# Fitting an antibody to a nuclear transport factor 2 family protein

Aromatic and aliphatic side chains lie among charged groups and a glycine-rich loop at this site on a Streptacidiphilus nuclear transport factor 2 family protein. A binder has to cover the greasy surfaces while satisfying the polar groups it takes away from water. Every structure and outcome here was computed, and none was confirmed by experiment.

Target sequence: MNSSPGHPPDTLLPTPVRRLLDAVDRGDSDAFAELFGTDGVVDDWGRVFVGREQVRDWSDREFLGLNGRLTVHRWSTQPPPVLIVTIGTDGGYNGPSTLTFTLSPDGEGIDRMAMTD

Starting antibody Fv: VH: QVQLVQSGAEVKKPGSSVKVSCKASGGSFSSNPYSWVRQAPGQGLEWMGGIYTLIDETNYAQKFQGRVTITADESTSTAYMELSSLRSEDTAVYYCARARGRFGAGNALAIWGQGTMVTVSS VL: DIQMTQSPSTLSASVGDRVTITCRASQSGGNNFAWYQQKPGKAPKLLIYKASSLASGVPSRFSGSGSGTEFTLTISSLQPDDFATYYCQQFKGGLYTFGGGTKVEIK

Predicted structure:
């Protein structure tokens, strides 16, 4: 597990994970959801949202719609990619999480983003 | 289902310290904050502080800053609260509690330990 | 620090009554607001989270409402199991703040 002050180095993160962090930094739920495919999944401690529409709706309701923010503390680029973060929202969940990613076979999108302890 | 099991009741003299444990069982030790909440006899609930074990970050209520130390040992799935310079006013039931970690639940304290009675008397 | 004013501190009610308890926070924490029930000798039990969501296993006669700085817990028809003390709680800035409590007593 890697760590450093500030952001993880861009060249060490898979492209869709970096784009996801960029979308979060801008508060862009559309860009966030677009990284997920037709069957892409956000898995919120076992509460599952499938497909771009459900992912966008979840983000608008519970994450980026509440000014969702991620502070990355540690990361691993070995499969599966993992980020240890603090999640911030205005009035929603606030606290740390482990983000685990399953990338699409072509490496261009996200098949699953799981949030766990 | 996760349960929080606390150490047994303690009787302490003024000026001493007490360290209460809170062990998570029946599930994984959570990255969500483990909070400590006390209740003096006949009184309300009072949040003392908490720890996010995943990132080892603590927050304390201003009233207890300097007297309380909250720690965790992930290898034993146990959180601890130590209160120093005890006075009779510290006689209370001490609870540990934590949130369920998920966006839909916010930070509400869903899981509570059974409480630990700490009596401070000479 | 956030100040939380919970009212009333005590109320007497009969089975079947509609009971309303109010909390006012000095600052808004959004909807990250909860209600707890506590019976003597027992740990608190979560009733309502995120201002209005019913916790698992909580009877539908309990409801929460409000936003910003004012929040209300309602018991639509009080039952014998509901005589207890109730606490509101806000989460803001990494800190939990509880209200002073409302003891619901049998009339």
């Amino acid at each position: 597990m890697n760590s450093s002050p500030g952001h993880p180095p861009d060249t060490l993160l898979p492209t869709p994970v970096r784009r996801l962090l960029d979308a979060v930094d801008r508060g862009d739920s559309d860009a966030f959801a677009e990284l997920f495919g037709t069957d892409g999944v956000v898995d919120d401690w076992g509460r599952v949202f499938v497909g771009r529409e459900q992912v966008r709706d979840w983000s608008d309701r519970e994450f980026l719609g509440l000014n969702g923010r991620l502070t990355v503390h540690r990361w691993s680029t070995q499969p599966p990619p993992v980020l240890i973060v603090t999640i911030g929202t205005d009035g929603g969940y606030n606290g740390p999480s482990t983000l685990t990613f399953t990338l699409s076979p072509d490496g261009e999108g996200i098949d699953r983003m799981a949030m766990t302890d | 289902q996760v349960q929080l099991v606390q150490s047994g009741a303690e009787v302490k003299k003024p000026g001493s310290s007490v360290k209460v444990s809170c062990k998570a069982s029946g599930g994984s030790f959570s990255s969500n904050p483990y909070s400590w909440v006390r209740q003096a006899p006949g009184q309300g609930l009072e949040w003392m502080g908490g720890i996010y074990t995943l990132i080892d970050e603590t927050n304390y209520a201003q009233k207890f800053q300097g007297r309380v130390t909250i720690t965790a040992d992930e290898s034993t799935s146990t959180a601890y609260m130590e209160l120093s310079s005890l006075r009779s006013e510290d006689t209370a039931v001490y609870y540990c509690a934590r949130a369920r970690g998920r966006f839909g639940a916010g930070n509400a304290l869903a899981i509570w330990g059974q409480g630990t009675m700490v009596t401070v008397s000479s | 620090d956030i100040q939380m004013t919970q009212s009333p501190s005590t109320l007497s009610a009969s089975v079947g009554d509609r009971v309303t308890i109010t909390c006012r926070a000095s600052q808004s924490g959004g909807n990250n607001f909860a209600w707890y029930q506590q019976k003597p000798g027992k740990a608190p039990k979560l009733l309502i989270y995120k201002a209005s969501s019913l916790a698992s296993g909580v009877p539908s006669r309990f409801s929460g409402s409000g936003s910003g700085t004012e929040f209300t817990l309602t018991i639509s028809s009080l039952q014998p199991d509901d005589f207890a003390t109730y606490y509101c709680q806000q989460f803001k800035g990494g800190l939990y703040t509880f209200g002073g409590g409302t003891k619901v007593e049998i009339k």

Numbering is sequential along each chain. Initially, heavy-chain CDR-H3 placed F103 in a pocket lined partly by target W58, F63, I87 and M115. Heavy-chain CDR-H2 lay around target P96, and the light chain met the target's G91–N94 loop. A script chose each substitution and applied it to the running best, at first the starting design.

## Heavy-chain R102I

With R102I included, the candidate was predicted to bind far more weakly than the running best. This CDR-H3 arginine had rested against target W45. Branched isoleucine lacks its reach and flat, charged tip, but the variant could not be placed reliably, so the cause remained uncertain.

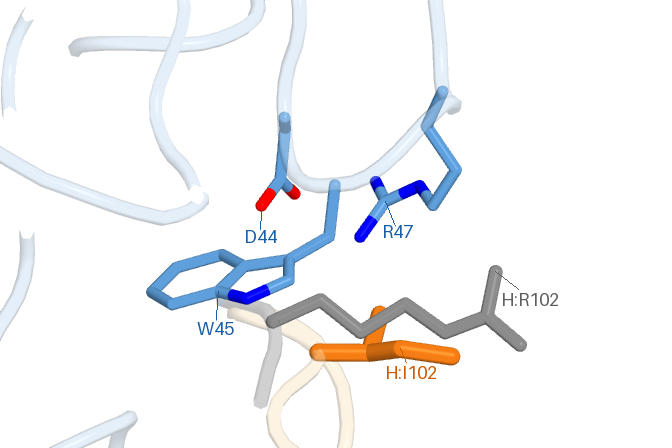
Heavy-chain R102I near target D44, W45 and R47, with the old side chain gray, the new one orange and target residues blue. Here and below, any dashes link polar atoms that lie close in one sampled model; the description keeps to bonds found in a majority of the models.

## Heavy-chain N107V

N107V yielded a candidate expected to grip the target much less firmly. The CDR-H3 asparagine had touched target N94 and hydrogen-bonded to its backbone. Valine's side chain cannot hydrogen-bond, a plausible cost, although no dependable binding geometry emerged to check it.

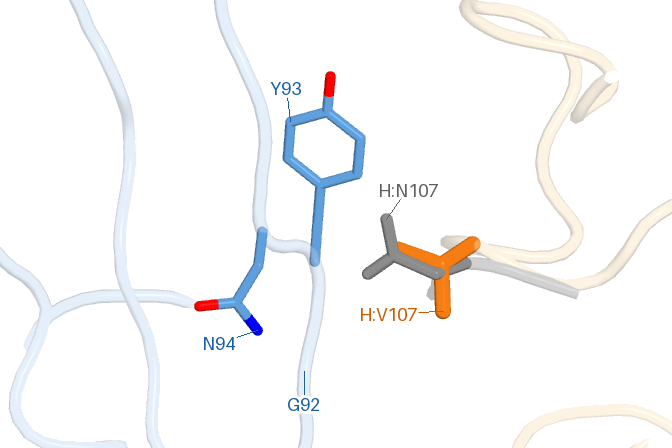
Heavy-chain N107V, laid onto the earlier design's pose, near target G92, Y93 and N94.

## Heavy-chain G106N

In silico, the G106N candidate's affinity fell steeply relative to the running best. This CDR-H3 glycine had only grazed target G92 and Y93, and the variant's placement was uncertain. A side chain may have crowded the target loop or disfavored a backbone shape that glycine allows.

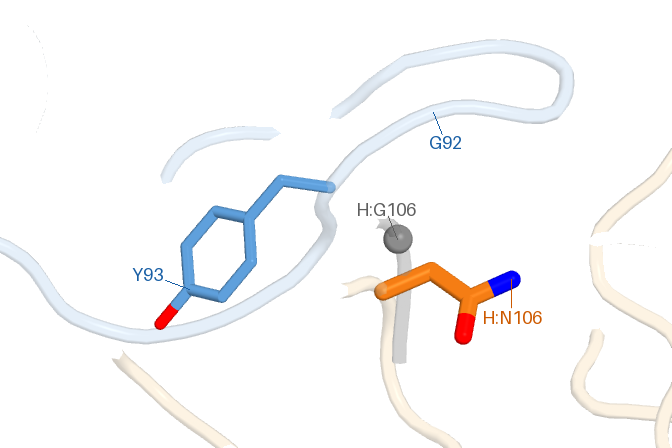
Heavy-chain G106N beside target G92 and Y93.

## Heavy-chain Y52L

Against Y52L, the running best remained the better predicted binder. The CDR-H2 tyrosine had covered target G95 and P96, whereas leucine reached only P96, and heavy-chain I55 lost its own contact with that proline. A broad aromatic face probably suited this glycine–proline surface better.

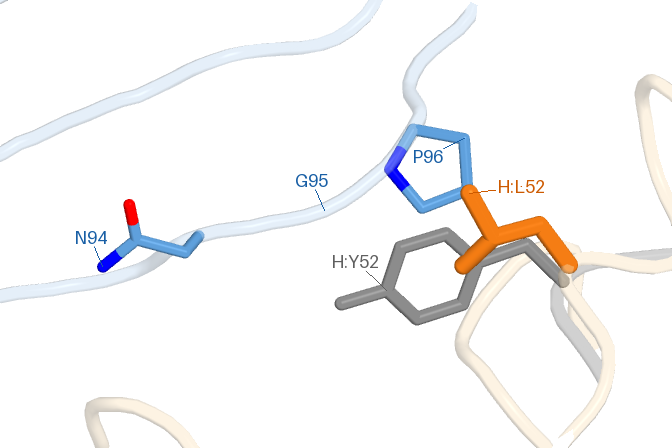
Heavy-chain Y52L near target N94, G95 and P96.

## Heavy-chain N107D

N107D appeared to compromise modelled binding severely, and no trustworthy arrangement of the complex was found. Aspartate keeps asparagine's shape but adds a charge and lacks its hydrogen-bond donor. Together with the valine result, this suggested that target N94 favored a neutral amide partner.

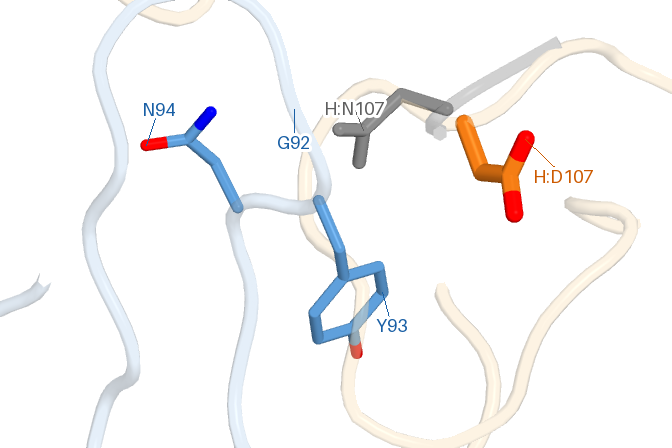
Heavy-chain N107D, laid onto the earlier design's pose, near target G92, Y93 and N94.

## Light-chain N32R

Carrying N32R, the candidate was predicted to underperform the running best by a wide margin. The CDR-L1 asparagine had nestled against target G91, hydrogen-bonding with the backbones of G91 and G92. Arginine may have been too long for such a close approach, though its position could not be established.

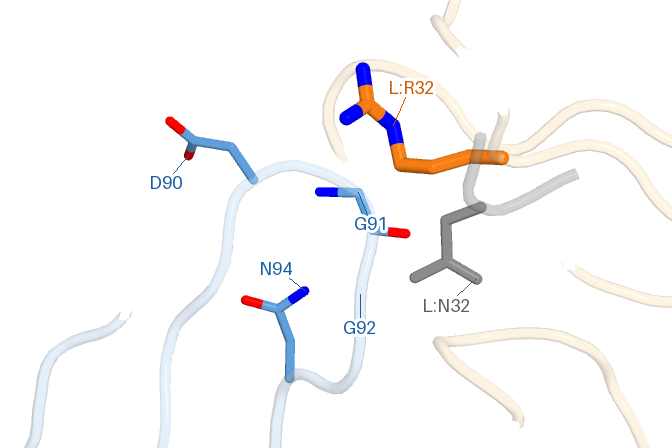
Light-chain N32R near target D90, G91, G92 and N94.

## Heavy-chain I55L

I55L gave a candidate with a weaker computed grip. Both isomers touched target H73 and P96 from CDR-H2, but neighboring heavy-chain L54 lost its backbone hydrogen bond to target R74. Moving the side chain's branch point may have nudged the loop out of alignment.

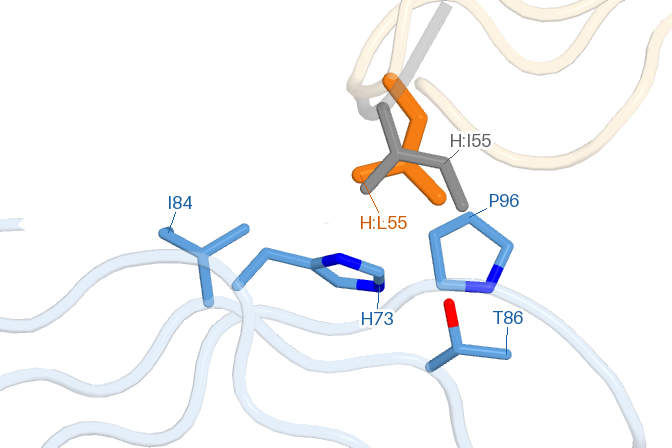
Heavy-chain I55L among target H73, I84, T86 and P96.

## Heavy-chain G101L

The G101L candidate's predicted affinity improved over the running best. In CDR-H3, glycine's backbone hydrogen bond to target W45 gave way to leucine contacts with target W45 and Y93. Covering those aromatic side chains probably outweighed the lost bond.

Other heavy-chain residues adjusted too: R102 shifted from target W45 to R47, F103 lost contact with target Y93, and L54 replaced S31 against target D117. G101L was carried forward.

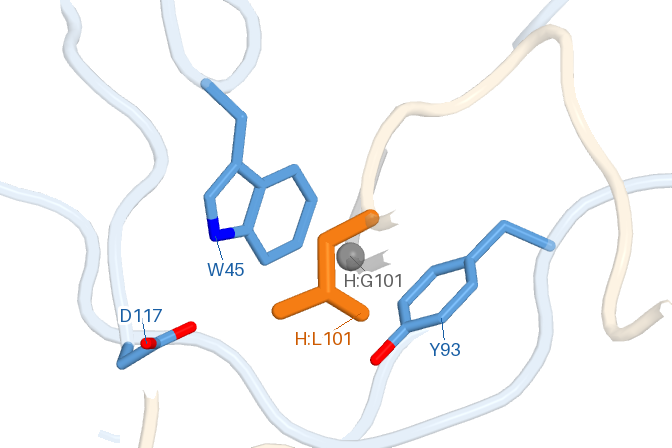
Heavy-chain G101L with target W45, Y93 and D117.

## Heavy-chain L54V

Compared with L54V, the running best was still expected to bind better. Valine kept the backbone hydrogen bond to target R74 and contacts with I84 and P96, but no longer reached S97 or D117. Heavy-chain S30 also lost a hydrogen bond to target D117, and heavy-chain I55 left target P96. The shorter side chain seemed to underfill the space.

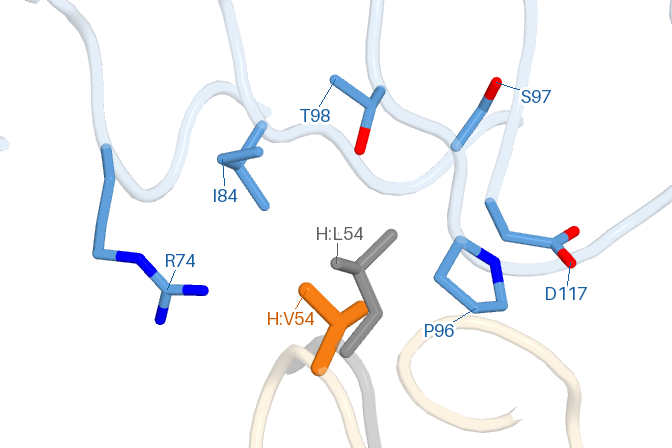
Heavy-chain L54V among target R74, I84, P96, S97 and D117.

## Heavy-chain L54A

L54A appeared to weaken computed binding. Alanine preserved the backbone hydrogen bond to target R74 but gave up leucine's contacts with I84, P96, S97 and D117. The side chain thus seemed to contribute something that the backbone bond alone could not supply.

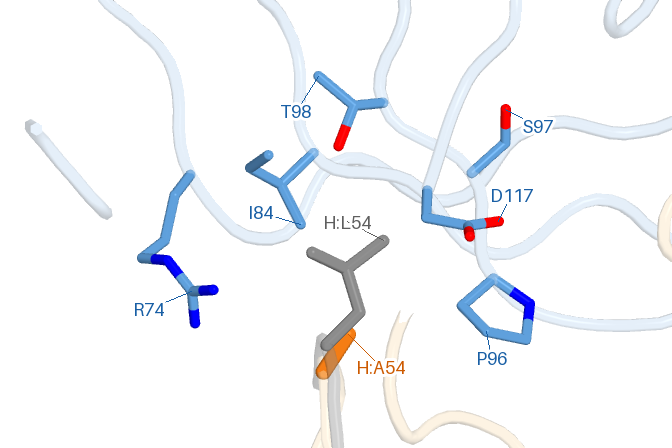
Heavy-chain L54A among target R74, I84, P96, S97 and D117.

## Light-chain N32P

With N32P in place, the candidate fell short of the running best in predicted binding. Proline only brushed target G91 and G92, losing the hydrogen bond to G92, although light-chain G30 gained a backbone bond with target G91. Like the arginine result, this suggested that the target loop favored a compact polar partner.

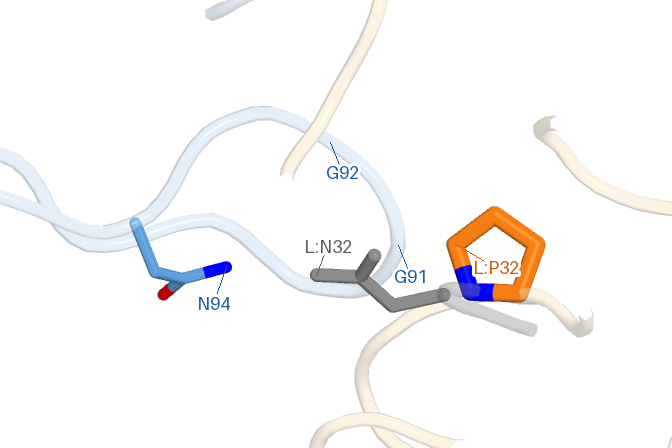
Light-chain N32P beside target G91, G92 and N94.

## Heavy-chain N107D on the G101L background

Here N107D produced a binder predicted to hold the target far less firmly than the running best. Yet aspartate kept the hydrogen bond to the target N94 backbone, added another to that residue and touched Y93, while heavy-chain R102 lost contact with target R47. These contacts did not explain so large a decline. Stripping water from a charged group may have cost more than the bonds returned.

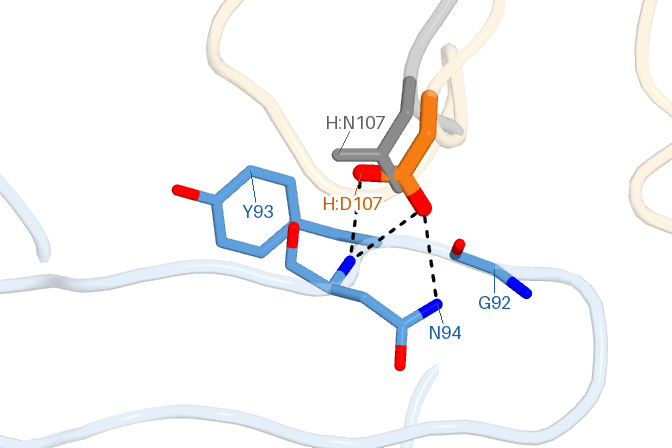
Heavy-chain N107D near target G92, Y93 and N94.

## Heavy-chain L54F

Modelled affinity dropped sharply with L54F. Phenylalanine still touched target I84 and P96, but lost S97, D117 and the backbone hydrogen bond to R74, while heavy-chain I55 came away from target P96. The ring probably displaced the loop. Smaller and larger replacements had both fared worse, pointing to a space sized for leucine.

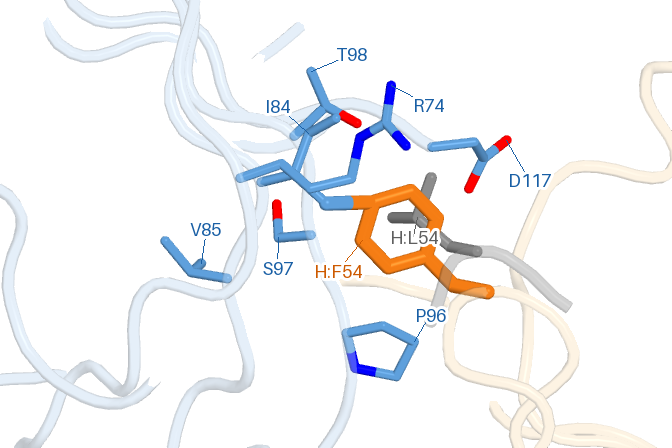
Heavy-chain L54F among target R74, I84, P96, S97 and D117.

## Heavy-chain F103M

With F103M, the running best was outperformed as a predicted binder. Methionine retained the backbone hydrogen bond to target D44 and contacts with D44, W45, W58, E62, F63, I87 and M115. It also touched target Y93 and formed a backbone-to-backbone hydrogen bond with it. A flexible hydrophobic chain may have settled into the pocket more easily than a rigid ring. F103M was kept alongside G101L.

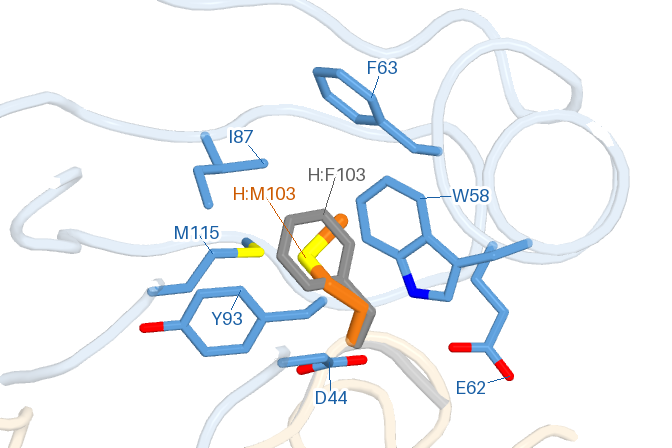
Heavy-chain F103M among target D44, W58, E62, F63, I87, Y93 and M115.

## Heavy-chain G104D

G104D appeared to boost computed binding. The CDR-H3 glycine had made a backbone hydrogen bond to target E62, whereas aspartate lay against target R47 and formed a salt bridge with it. That pairing apparently outweighed the nearby negative charges of target D44 and E62, the lost E62 bond, and the loss of heavy-chain M103's backbone bond with target Y93. G104D joined the running best.

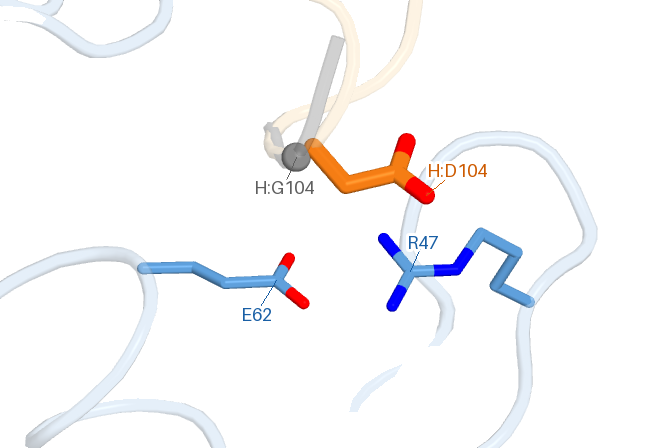
Heavy-chain G104D near target R47 and E62.

## Heavy-chain A99I

With A99I included, predicted binding tracked the running best closely. This CDR-H3 alanine had made no consistent contact, while isoleucine reached target Y93. Heavy-chain L101 and M103 already touched that tyrosine, so further coverage may have added little. Alanine was retained.

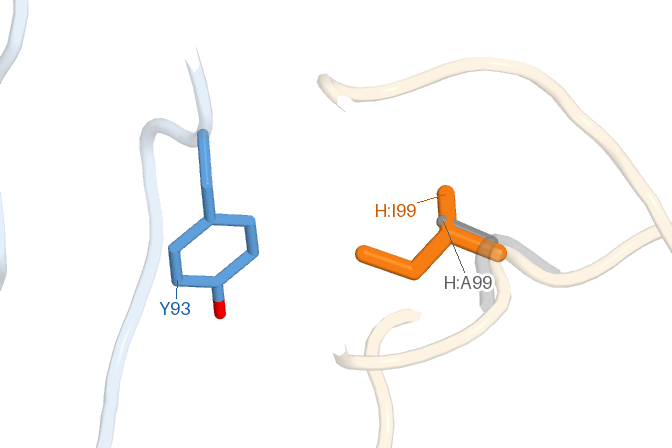
Heavy-chain A99I beside target Y93.

## Heavy-chain R102K

R102K yielded a candidate expected to grip less firmly than the running best. Both residues touched target R47, and lysine avoided arginine's close approach of like charges, so the contacts offered no clear explanation. Arginine's flat guanidinium group can stack against aromatic rings or other arginines, which may explain why neither isoleucine nor lysine matched it.

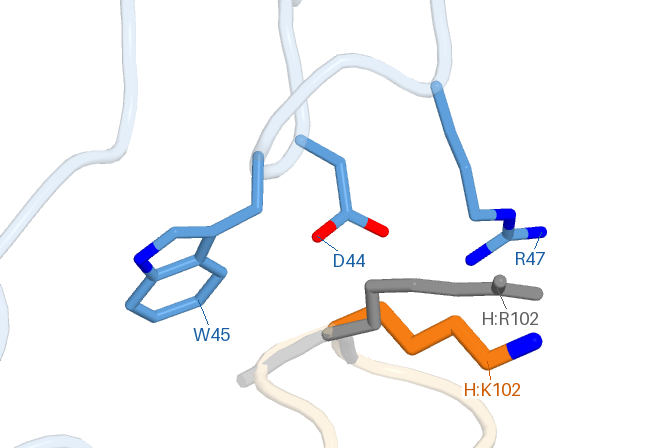
Heavy-chain R102K near target D44, W45 and R47.

## What this target wants from a binder

The best design combined heavy-chain G101L/F103M/G104D. It was predicted to bind far better than the starting antibody, with a confidently modelled interface.

Final sequence: VH: QVQLVQSGAEVKKPGSSVKVSCKASGGSFSSNPYSWVRQAPGQGLEWMGGIYTLIDETNYAQKFQGRVTITADESTSTAYMELSSLRSEDTAVYYCARARLRMDAGNALAIWGQGTMVTVSS VL: DIQMTQSPSTLSASVGDRVTITCRASQSGGNNFAWYQQKPGKAPKLLIYKASSLASGVPSRFSGSGSGTEFTLTISSLQPDDFATYYCQQFKGGLYTFGGGTKVEIK

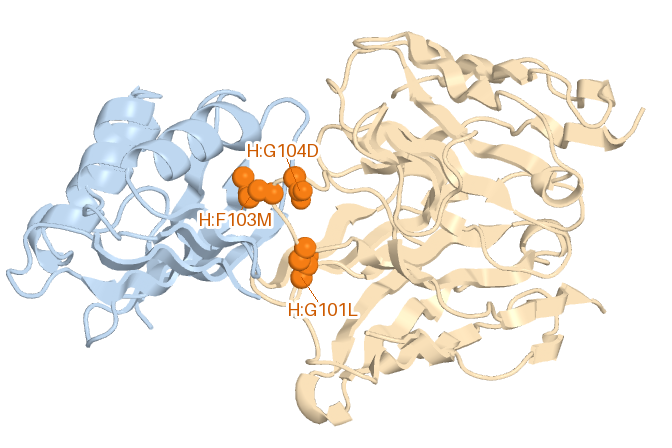
The whole final complex, with the target pale blue, the binder pale orange and side chains differing from the start as orange spheres.

In heavy-chain CDR-H3, the predictions favored leucine at 101 against target W45 and Y93, and flexible methionine at 103 in the hydrophobic pocket. Target R47 was best served by arginine at heavy-chain 102 and a salt-bridging aspartate at 104.

Around target P96, they favored keeping heavy-chain Y52 for its aromatic face, L54 for its size and I55 for its branching, with the backbone bond to target R74 intact. The target's G91–N94 loop favored neutral amides at heavy-chain 107 and light-chain 32, and glycine at heavy-chain 106. Heavy-chain S30 also hydrogen-bonded to target D117, but was never varied.

The predictions argued against resizing heavy-chain L54, replacing heavy-chain R102 even with lysine, and bringing bulk or charge against the glycine-rich loop's backbone. Aspartate was favored where it met a positive partner and disfavored beside target N94, even when it added contacts.